# Refining a minibinder against RRP45

The target is exosome complex component RRP45 from Rotaria, possibly a single domain of it.

Target sequence: MASKVIGKCEKNFIIRCLRDRQRLDHRLPFVTREIKIEFREEYGSVVVSLGLTKVLAQTSCKIVKPKETRPNEGRLRLQLKNSHTMMFNFETGRQTQWTTLMSRHLLQNIRDSGCVDMESLCILAYENVWEISVNLHVLDYDGNILDCANLAALCALAHFRYPAVTVTGTDVHVHPINERNPQPIRILHYPIMISFALFENGEYMLIDACEGEEKVMEGLFAIGMNQHKELSTLAMFGEICLTRDQIENCISLAHHLVRDITKEMRDTLEKNREEQLQMIQTINHR

Starting design: SKKEVRRLKIQLEQLKVWIEVLKDILKKDGDSKYIRKILYYYQEEYDEVKKEYDKAFAEWILNN

Folding the sequences together gives this model.
Amino acid sequence: MASKVIGKCEKNFIIRCLRDRQRLDHRLPFVTREIKIEFREEYGSVVVSLGLTKVLAQTSCKIVKPKETRPNEGRLRLQLKNSHTMMFNFETGRQTQWTTLMSRHLLQNIRDSGCVDMESLCILAYENVWEISVNLHVLDYDGNILDCANLAALCALAHFRYPAVTVTGTDVHVHPINERNPQPIRILHYPIMISFALFENGEYMLIDACEGEEKVMEGLFAIGMNQHKELSTLAMFGEICLTRDQIENCISLAHHLVRDITKEMRDTLEKNREEQLQMIQTINHR
Amino acid sequence: SKKEVRRLKIQLEQLKVWIEVLKDILKKDGDSKYIRKILYYYQEEYDEVKKEYDKAFAEWILNN
């Protein structure tokens, strides 16, 4: 636990490097770290890495009674766990506030964006719907957990399959996975999160900050957006007020990145689905 | 407190800019139910923060 608080000399050095347009890991300002998506054997279980930052997403489901106000919609729960390990920095309560805000904005981007077709999770209106739960576990922290966790949640939802059900009158029969093919979640769009680290009152910006850069940044501006430039979240961490021009530039940069990340995510998901179908056909052929 | 009033004022100014940008996106790039949804959300948040700001400002004035 030694040296959890960044020293003044180290902070000044990092800021000076940024003024010279040099990042600690030599990336250009608007280049993301390498994205790795590793699907686990169980449906809805995935590890997403963004450089050295790693998040495990695990998805589960159960049948519950719907909300009275939404009798034909399923439910979606999302939790980011081990968030305390994200910032082992004794720098004020600011970190606790930011962790709480990150969880709120993550939920806004995934649940409240409408990316999941909640009506497709209805089994019997007013009686039975699927509740999908995504638990996000921080395995390794090296900055930009918001973007990494968001991608992990999307990949987990896209990878998840829930059991087929048969409704007879008011009785619900859940079929074992080995008796009927499990059903995918219907995902309508993929709202990707792009976070801009802000320095010198927003004069310098970079994306996908590592932990060292996060220790010296003054604020974070996060944009949730799908490949069609449809915004789902805007989030400001810190007391910086960006101008209209700064925000529009961030949106344009984010859109470019979102299109690339969405393509990579969808290609990886399709490759995994092809591998799963091949395995099923082999089992059934025997 | 004065610090709380300043924080809320900054938040209101940022929300105002976001709302304006979202409205312009709807005009320029066409109608989108997703953009309308977050525009509504931030308009509601603006109203809530405005109430907090007015309360904090009034309390600050009364105590100073």

This 64-residue minibinder lays two helices against the target. On the first, W18 rests on the target's F221, L234, A235 and M236, Q14 hydrogen-bonds to the backbone of target L242, and D24 forms a salt bridge with target R244. On the second, Y34, I35, I38 and Y42 follow the target's E230–L234 stretch.

All structures and effects here come from computer prediction, and none has been confirmed by experiment. Each design mutates the binder and is compared with the reference, the best design so far.

## 1. Y34→H and I38→L

This design is a poorer predicted binder than the start. Histidine keeps the tyrosine's contact with target E230 but not with H189, while leucine touches target L231 and S232 as isoleucine does. The binder's D29 also loses a salt bridge to target K229.

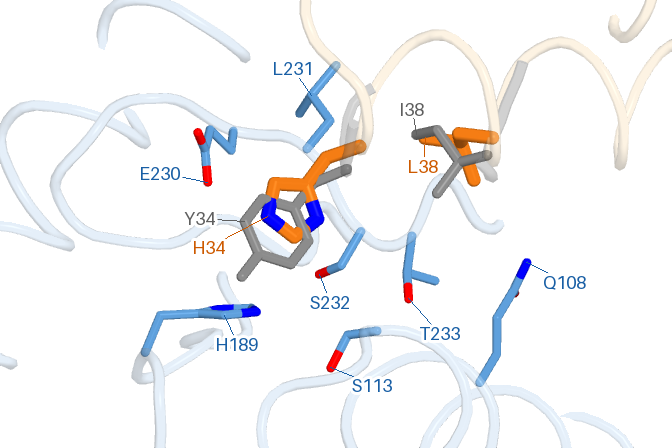
Y34→H and I38→L near target H189, E230, L231 and S232, with old side chains gray, new ones orange and target residues blue. The close-ups each come from a single predicted structure, whose polar contacts are dashed; the text goes by what most predictions agree on, which may be fewer bonds.

## 2. W18→F and I38→L

Predicted binding is improved, and this design becomes the reference. Phenylalanine keeps the tryptophan's hydrophobic partners and adds target I247, so the smaller ring may sit better. L38 trades target L231 for Q108 and T233. Neither mutation is tested alone, so the gain belongs to the pair.

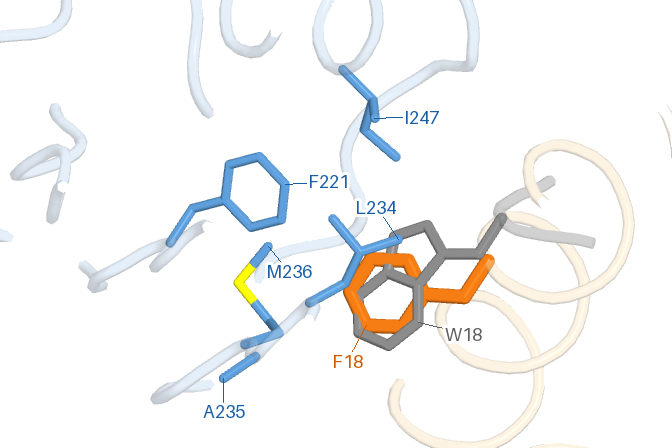
W18→F among target F221, L234, A235, M236 and I247.

## 3. F18→V and V21→Y

The modelled interaction gets much weaker, and the binder can no longer be placed reliably. Valine may leave the hydrophobic site of F18 underfilled, while tyrosine may be too bulky where V21 meets target R244 and I247.

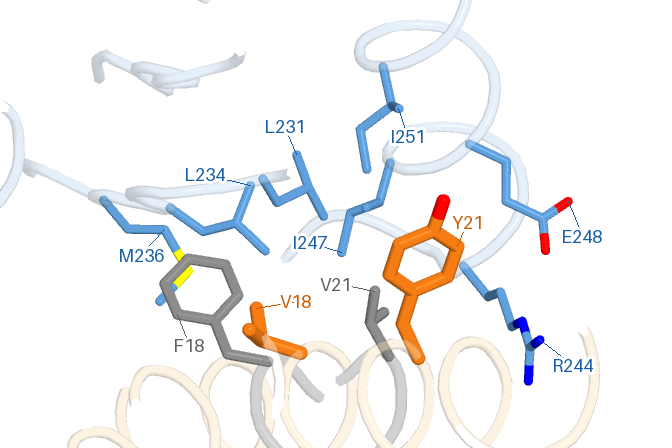
F18→V and V21→Y near target L234, M236, R244 and I247.

## 4. E20→M and Y41→R

This pair is predicted to be harmless but brings no gain, so the reference stays. Methionine leans on target R244, which the glutamate only grazes. Arginine keeps the tyrosine's contact with target Q108 and adds a salt bridge to D112. New contacts alone do not guarantee progress.

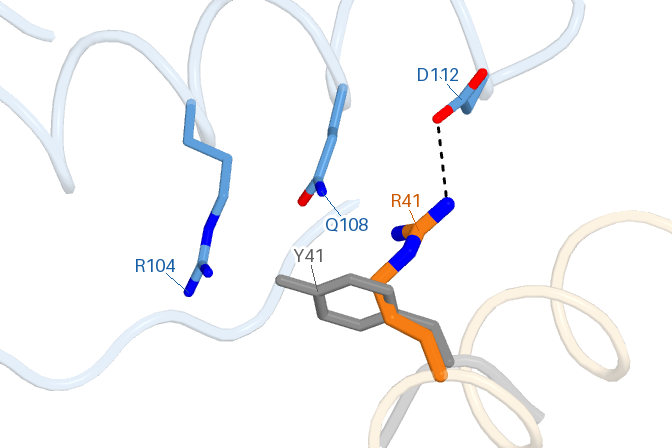
Y41→R beside target R104, Q108 and D112.

## 5. K37→R and E45→Q

Predicted binding is essentially unchanged. K37 only brushes target D112, and its replacement lies near the like-charged target R70. Glutamine gives up the salt bridge between E45 and target R104, which suggests that this bridge is dispensable.

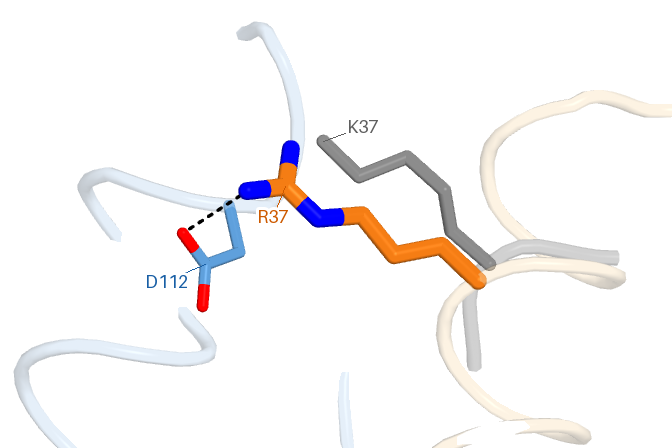
K37→R beside target D112.

## 6. Y41→R and Y42→N

The combination is computed to be favorable and becomes the new reference. Position 41 moves from target Q108 to rest against D112 and hydrogen-bond to its backbone. N42 makes no lasting contact, giving up the tyrosine's hydrogen bonds to target Q108 and the L234 backbone.

Meanwhile, binder Y34 regains target H189 and E230, and I35 regains E230. Removing the ring at 42 may let the helix settle differently, but Y42→N is never tested alone.

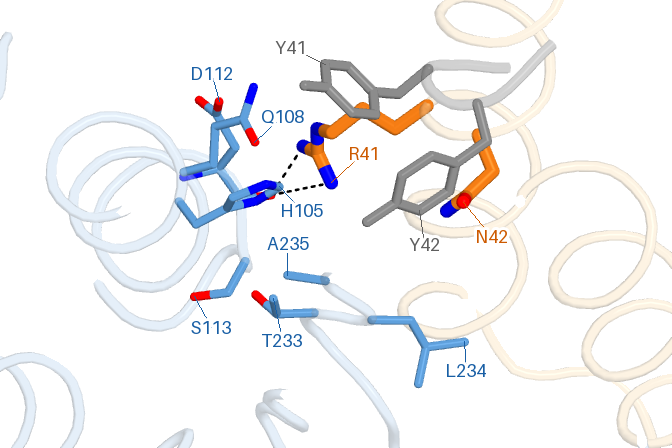
Y41→R and Y42→N near target Q108, D112 and L234.

## 7. Y34→H and R41→F

Predicted binding is reduced. Histidine leaves target H189 and E230 for a hydrogen bond to the S113 backbone. Phenylalanine lies against target Q108 and D112, but its ring cannot donate the arginine's hydrogen bond. Either loss could contribute.

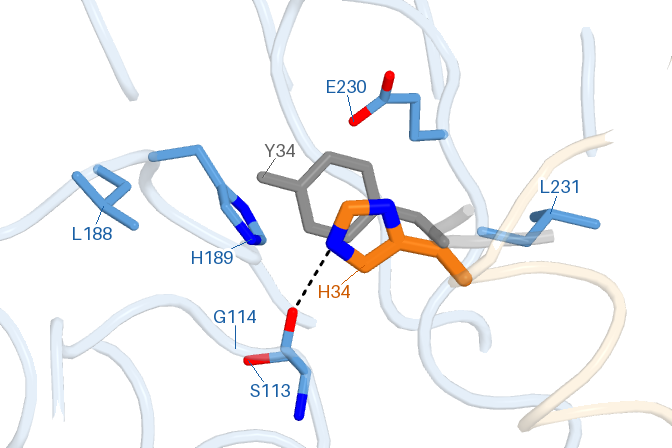
Y34→H near target S113, H189 and E230.

## 8. L38→R and R41→K

This design is a far poorer predicted binder. L38 lies along target L231–L234, and arginine exchanges that packing for a hydrogen bond to the S232 backbone, probably a bad trade on a partly hydrophobic surface. Lysine preserves the charge at 41 but not the hold on target D112.

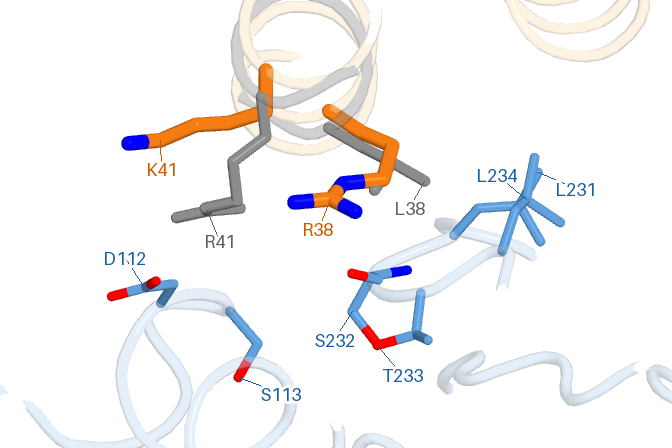
L38→R and R41→K near target D112 and L231–L234.

## 9. Q14→F and R41→Y

These mutations are predicted to be very harmful, leaving no trustworthy model of the complex. Q14 fits against target M236 and C241 while bonding to the L242 backbone. Phenylalanine cannot make that bond and may crowd the site, though the simultaneous loss of R41 prevents assigning blame.

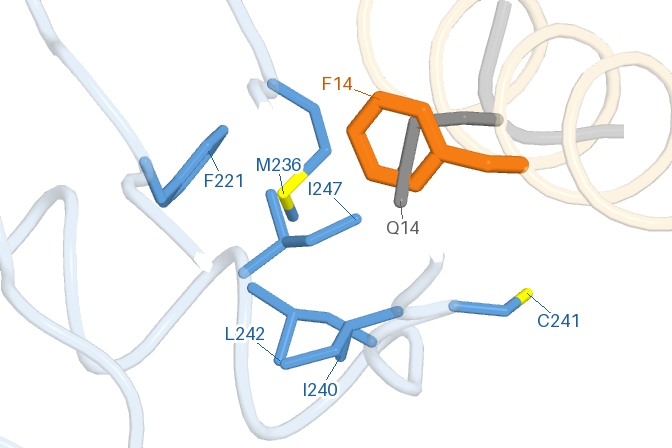
Q14→F near target M236, C241 and L242.

## 10. V21→I and Y34→H

The modelled interaction is about as strong as before, and the reference stands. Isoleucine keeps the valine's contacts with target R244 and I247. Histidine shifts from target H189 and E230 to S113 and G114, bonding to the D112 backbone as binder R41 lets go of it. Y34→H therefore does not always accompany a loss.

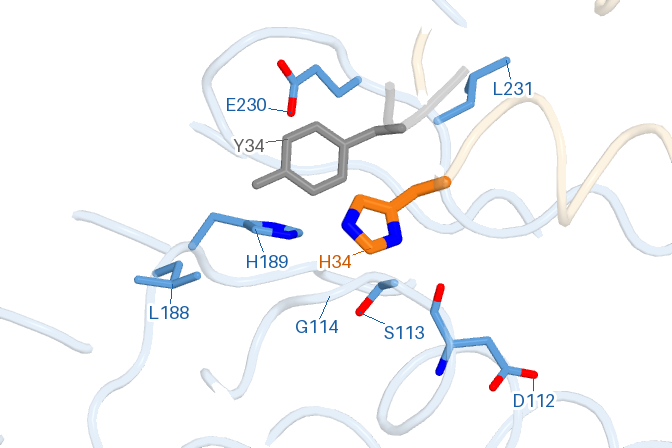
Y34→H near target D112, S113, G114, H189 and E230.

## 11. I10→V and L22→V

Shortening these side chains leaves predicted binding unchanged. V10 still touches target E239 and adds I240, whereas V22 hardly reaches target L234, which the leucine contacts. Both positions seem to tolerate a smaller hydrophobic residue.

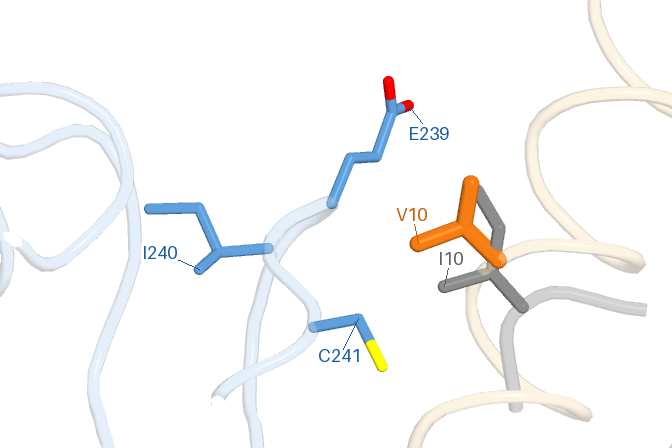
I10→V beside target E239, I240 and C241.

## 12. R41→L and E45→R

The pair is computed to be neutral. Leucine leaves target D112 for Q108, and R45 turns the salt bridge with target R104 into a meeting of like charges. The contacts do not explain this tolerance, but arginine at 41 appears replaceable.

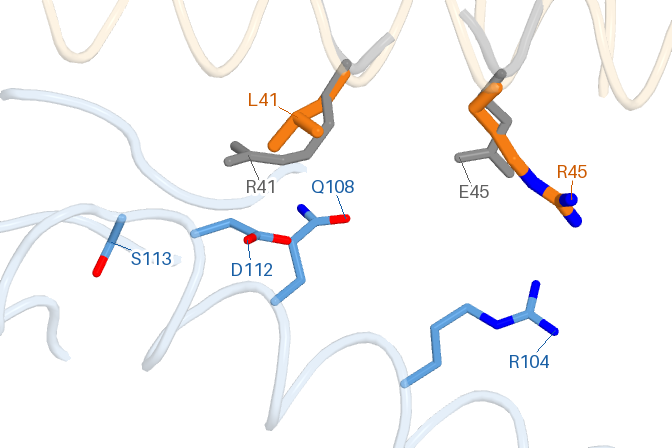
R41→L and E45→R near target R104, Q108 and D112.

## 13. E20→G and E45→W

This design is computed to be unfavorable. Tryptophan trades the salt bridge for packing against target L101 and R104, while binder L38 loses target L234 and R41 loses its backbone bond. Position 20 only skims target R244 either way, but glycine may destabilize the binder's helix.

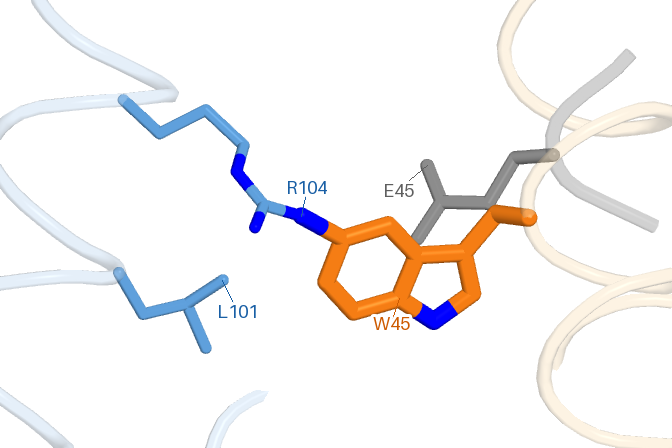
E45→W beside target L101 and R104.

## 14. Q14→S and D24→E

Predicted binding holds steady, so neither mutation is kept. Serine retains target C241 but loses M236 and the bond to L242, so that bond appears optional. Glutamate preserves the salt bridge with target R244 and avoids the aspartate's closeness to the negative E248, possibly offsetting a loss.

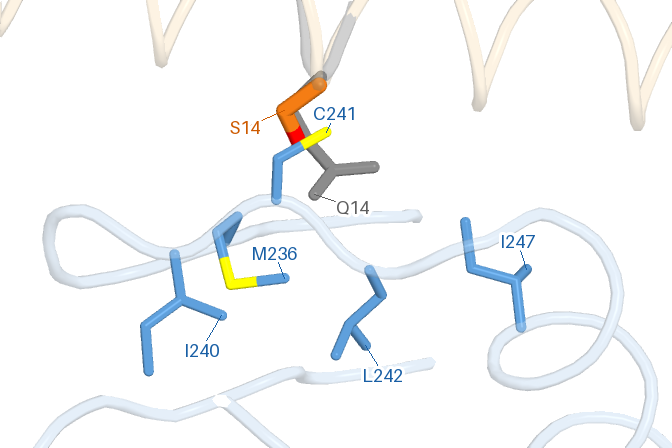
Q14→S near target M236, C241 and L242.

## 15. E13→P and F18→W

The modelled interaction gets far weaker. E13 has little contact to lose, just grazing target C241, but proline lacks a backbone hydrogen-bond donor and probably distorts the helix. Tryptophan keeps target F221, L234 and M236 while losing I247. The two effects cannot be separated.

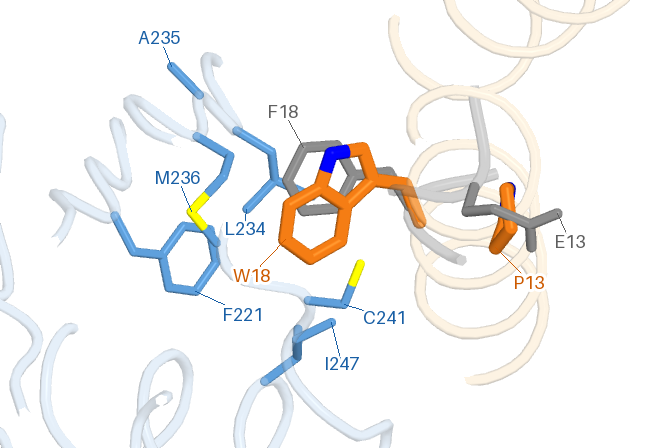
F18→W and E13→P near target F221, L234, M236, C241 and I247.

## 16. S32→G and R41→Y

This design is a poorer predicted binder. Glycine loses the loop serine's faint contact with target E230, and binder Y34 and I35 lose E230 too. Tyrosine touches target Q108 and hydrogen-bonds to D112, though not to its backbone as arginine does. A looser loop or a displaced second helix could be responsible.

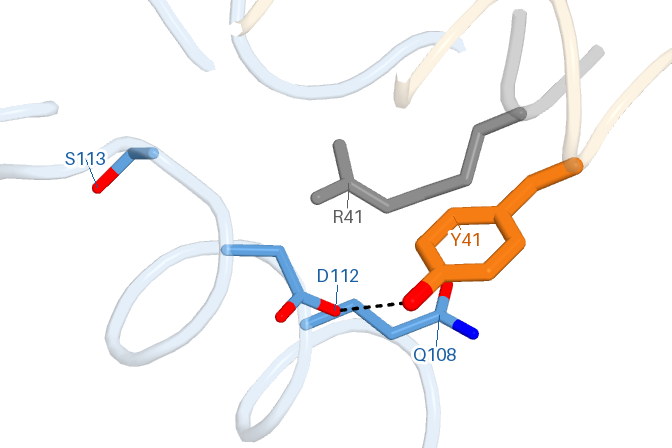
R41→Y beside target Q108, D112 and S113.

## What this target wants from a binder

The best design overall is design 6, carrying W18→F, I38→L, Y41→R and Y42→N. It is a far better predicted binder than the start, with a confidently modelled interface.

Final design: SKKEVRRLKIQLEQLKVFIEVLKDILKKDGDSKYIRKLLYRNQEEYDEVKKEYDKAFAEWILNN

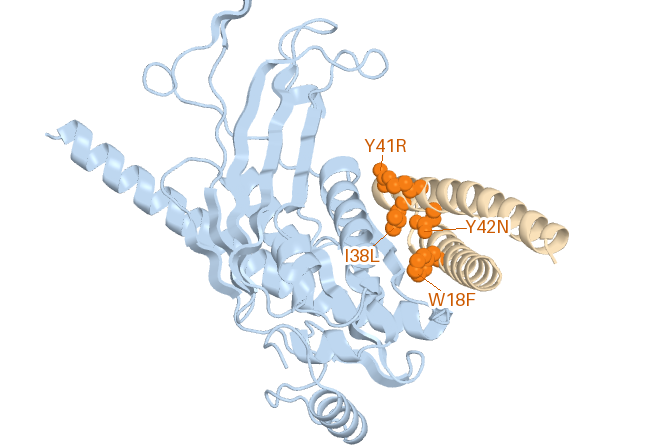
The final complex, with the target pale blue, the binder pale orange and side chains that differ from the start as orange spheres.

Because mutations come in pairs, preferences at single positions are inferences. On the first helix, the predictions favor phenylalanine at 18 against target F221, L234, M236 and I247. Beside it, compact hydrophobic residues at 17 and 21 cover target R244 and I247, and an acidic residue at 24 pairs with R244. Position 14, near target C241, accepts glutamine or serine.

On the second helix, they favor leucine at 38 along target L231–L234, with Y34 and I35 around target E230. Arginine at 41, facing target D112, does best together with a small polar asparagine at 42. The charge at 45 seems to matter little.

The designs with the largest predicted losses suggest what to avoid: shrinking 18 while enlarging 21, a charge at 38, a bulky ring at 14, and proline within the first helix.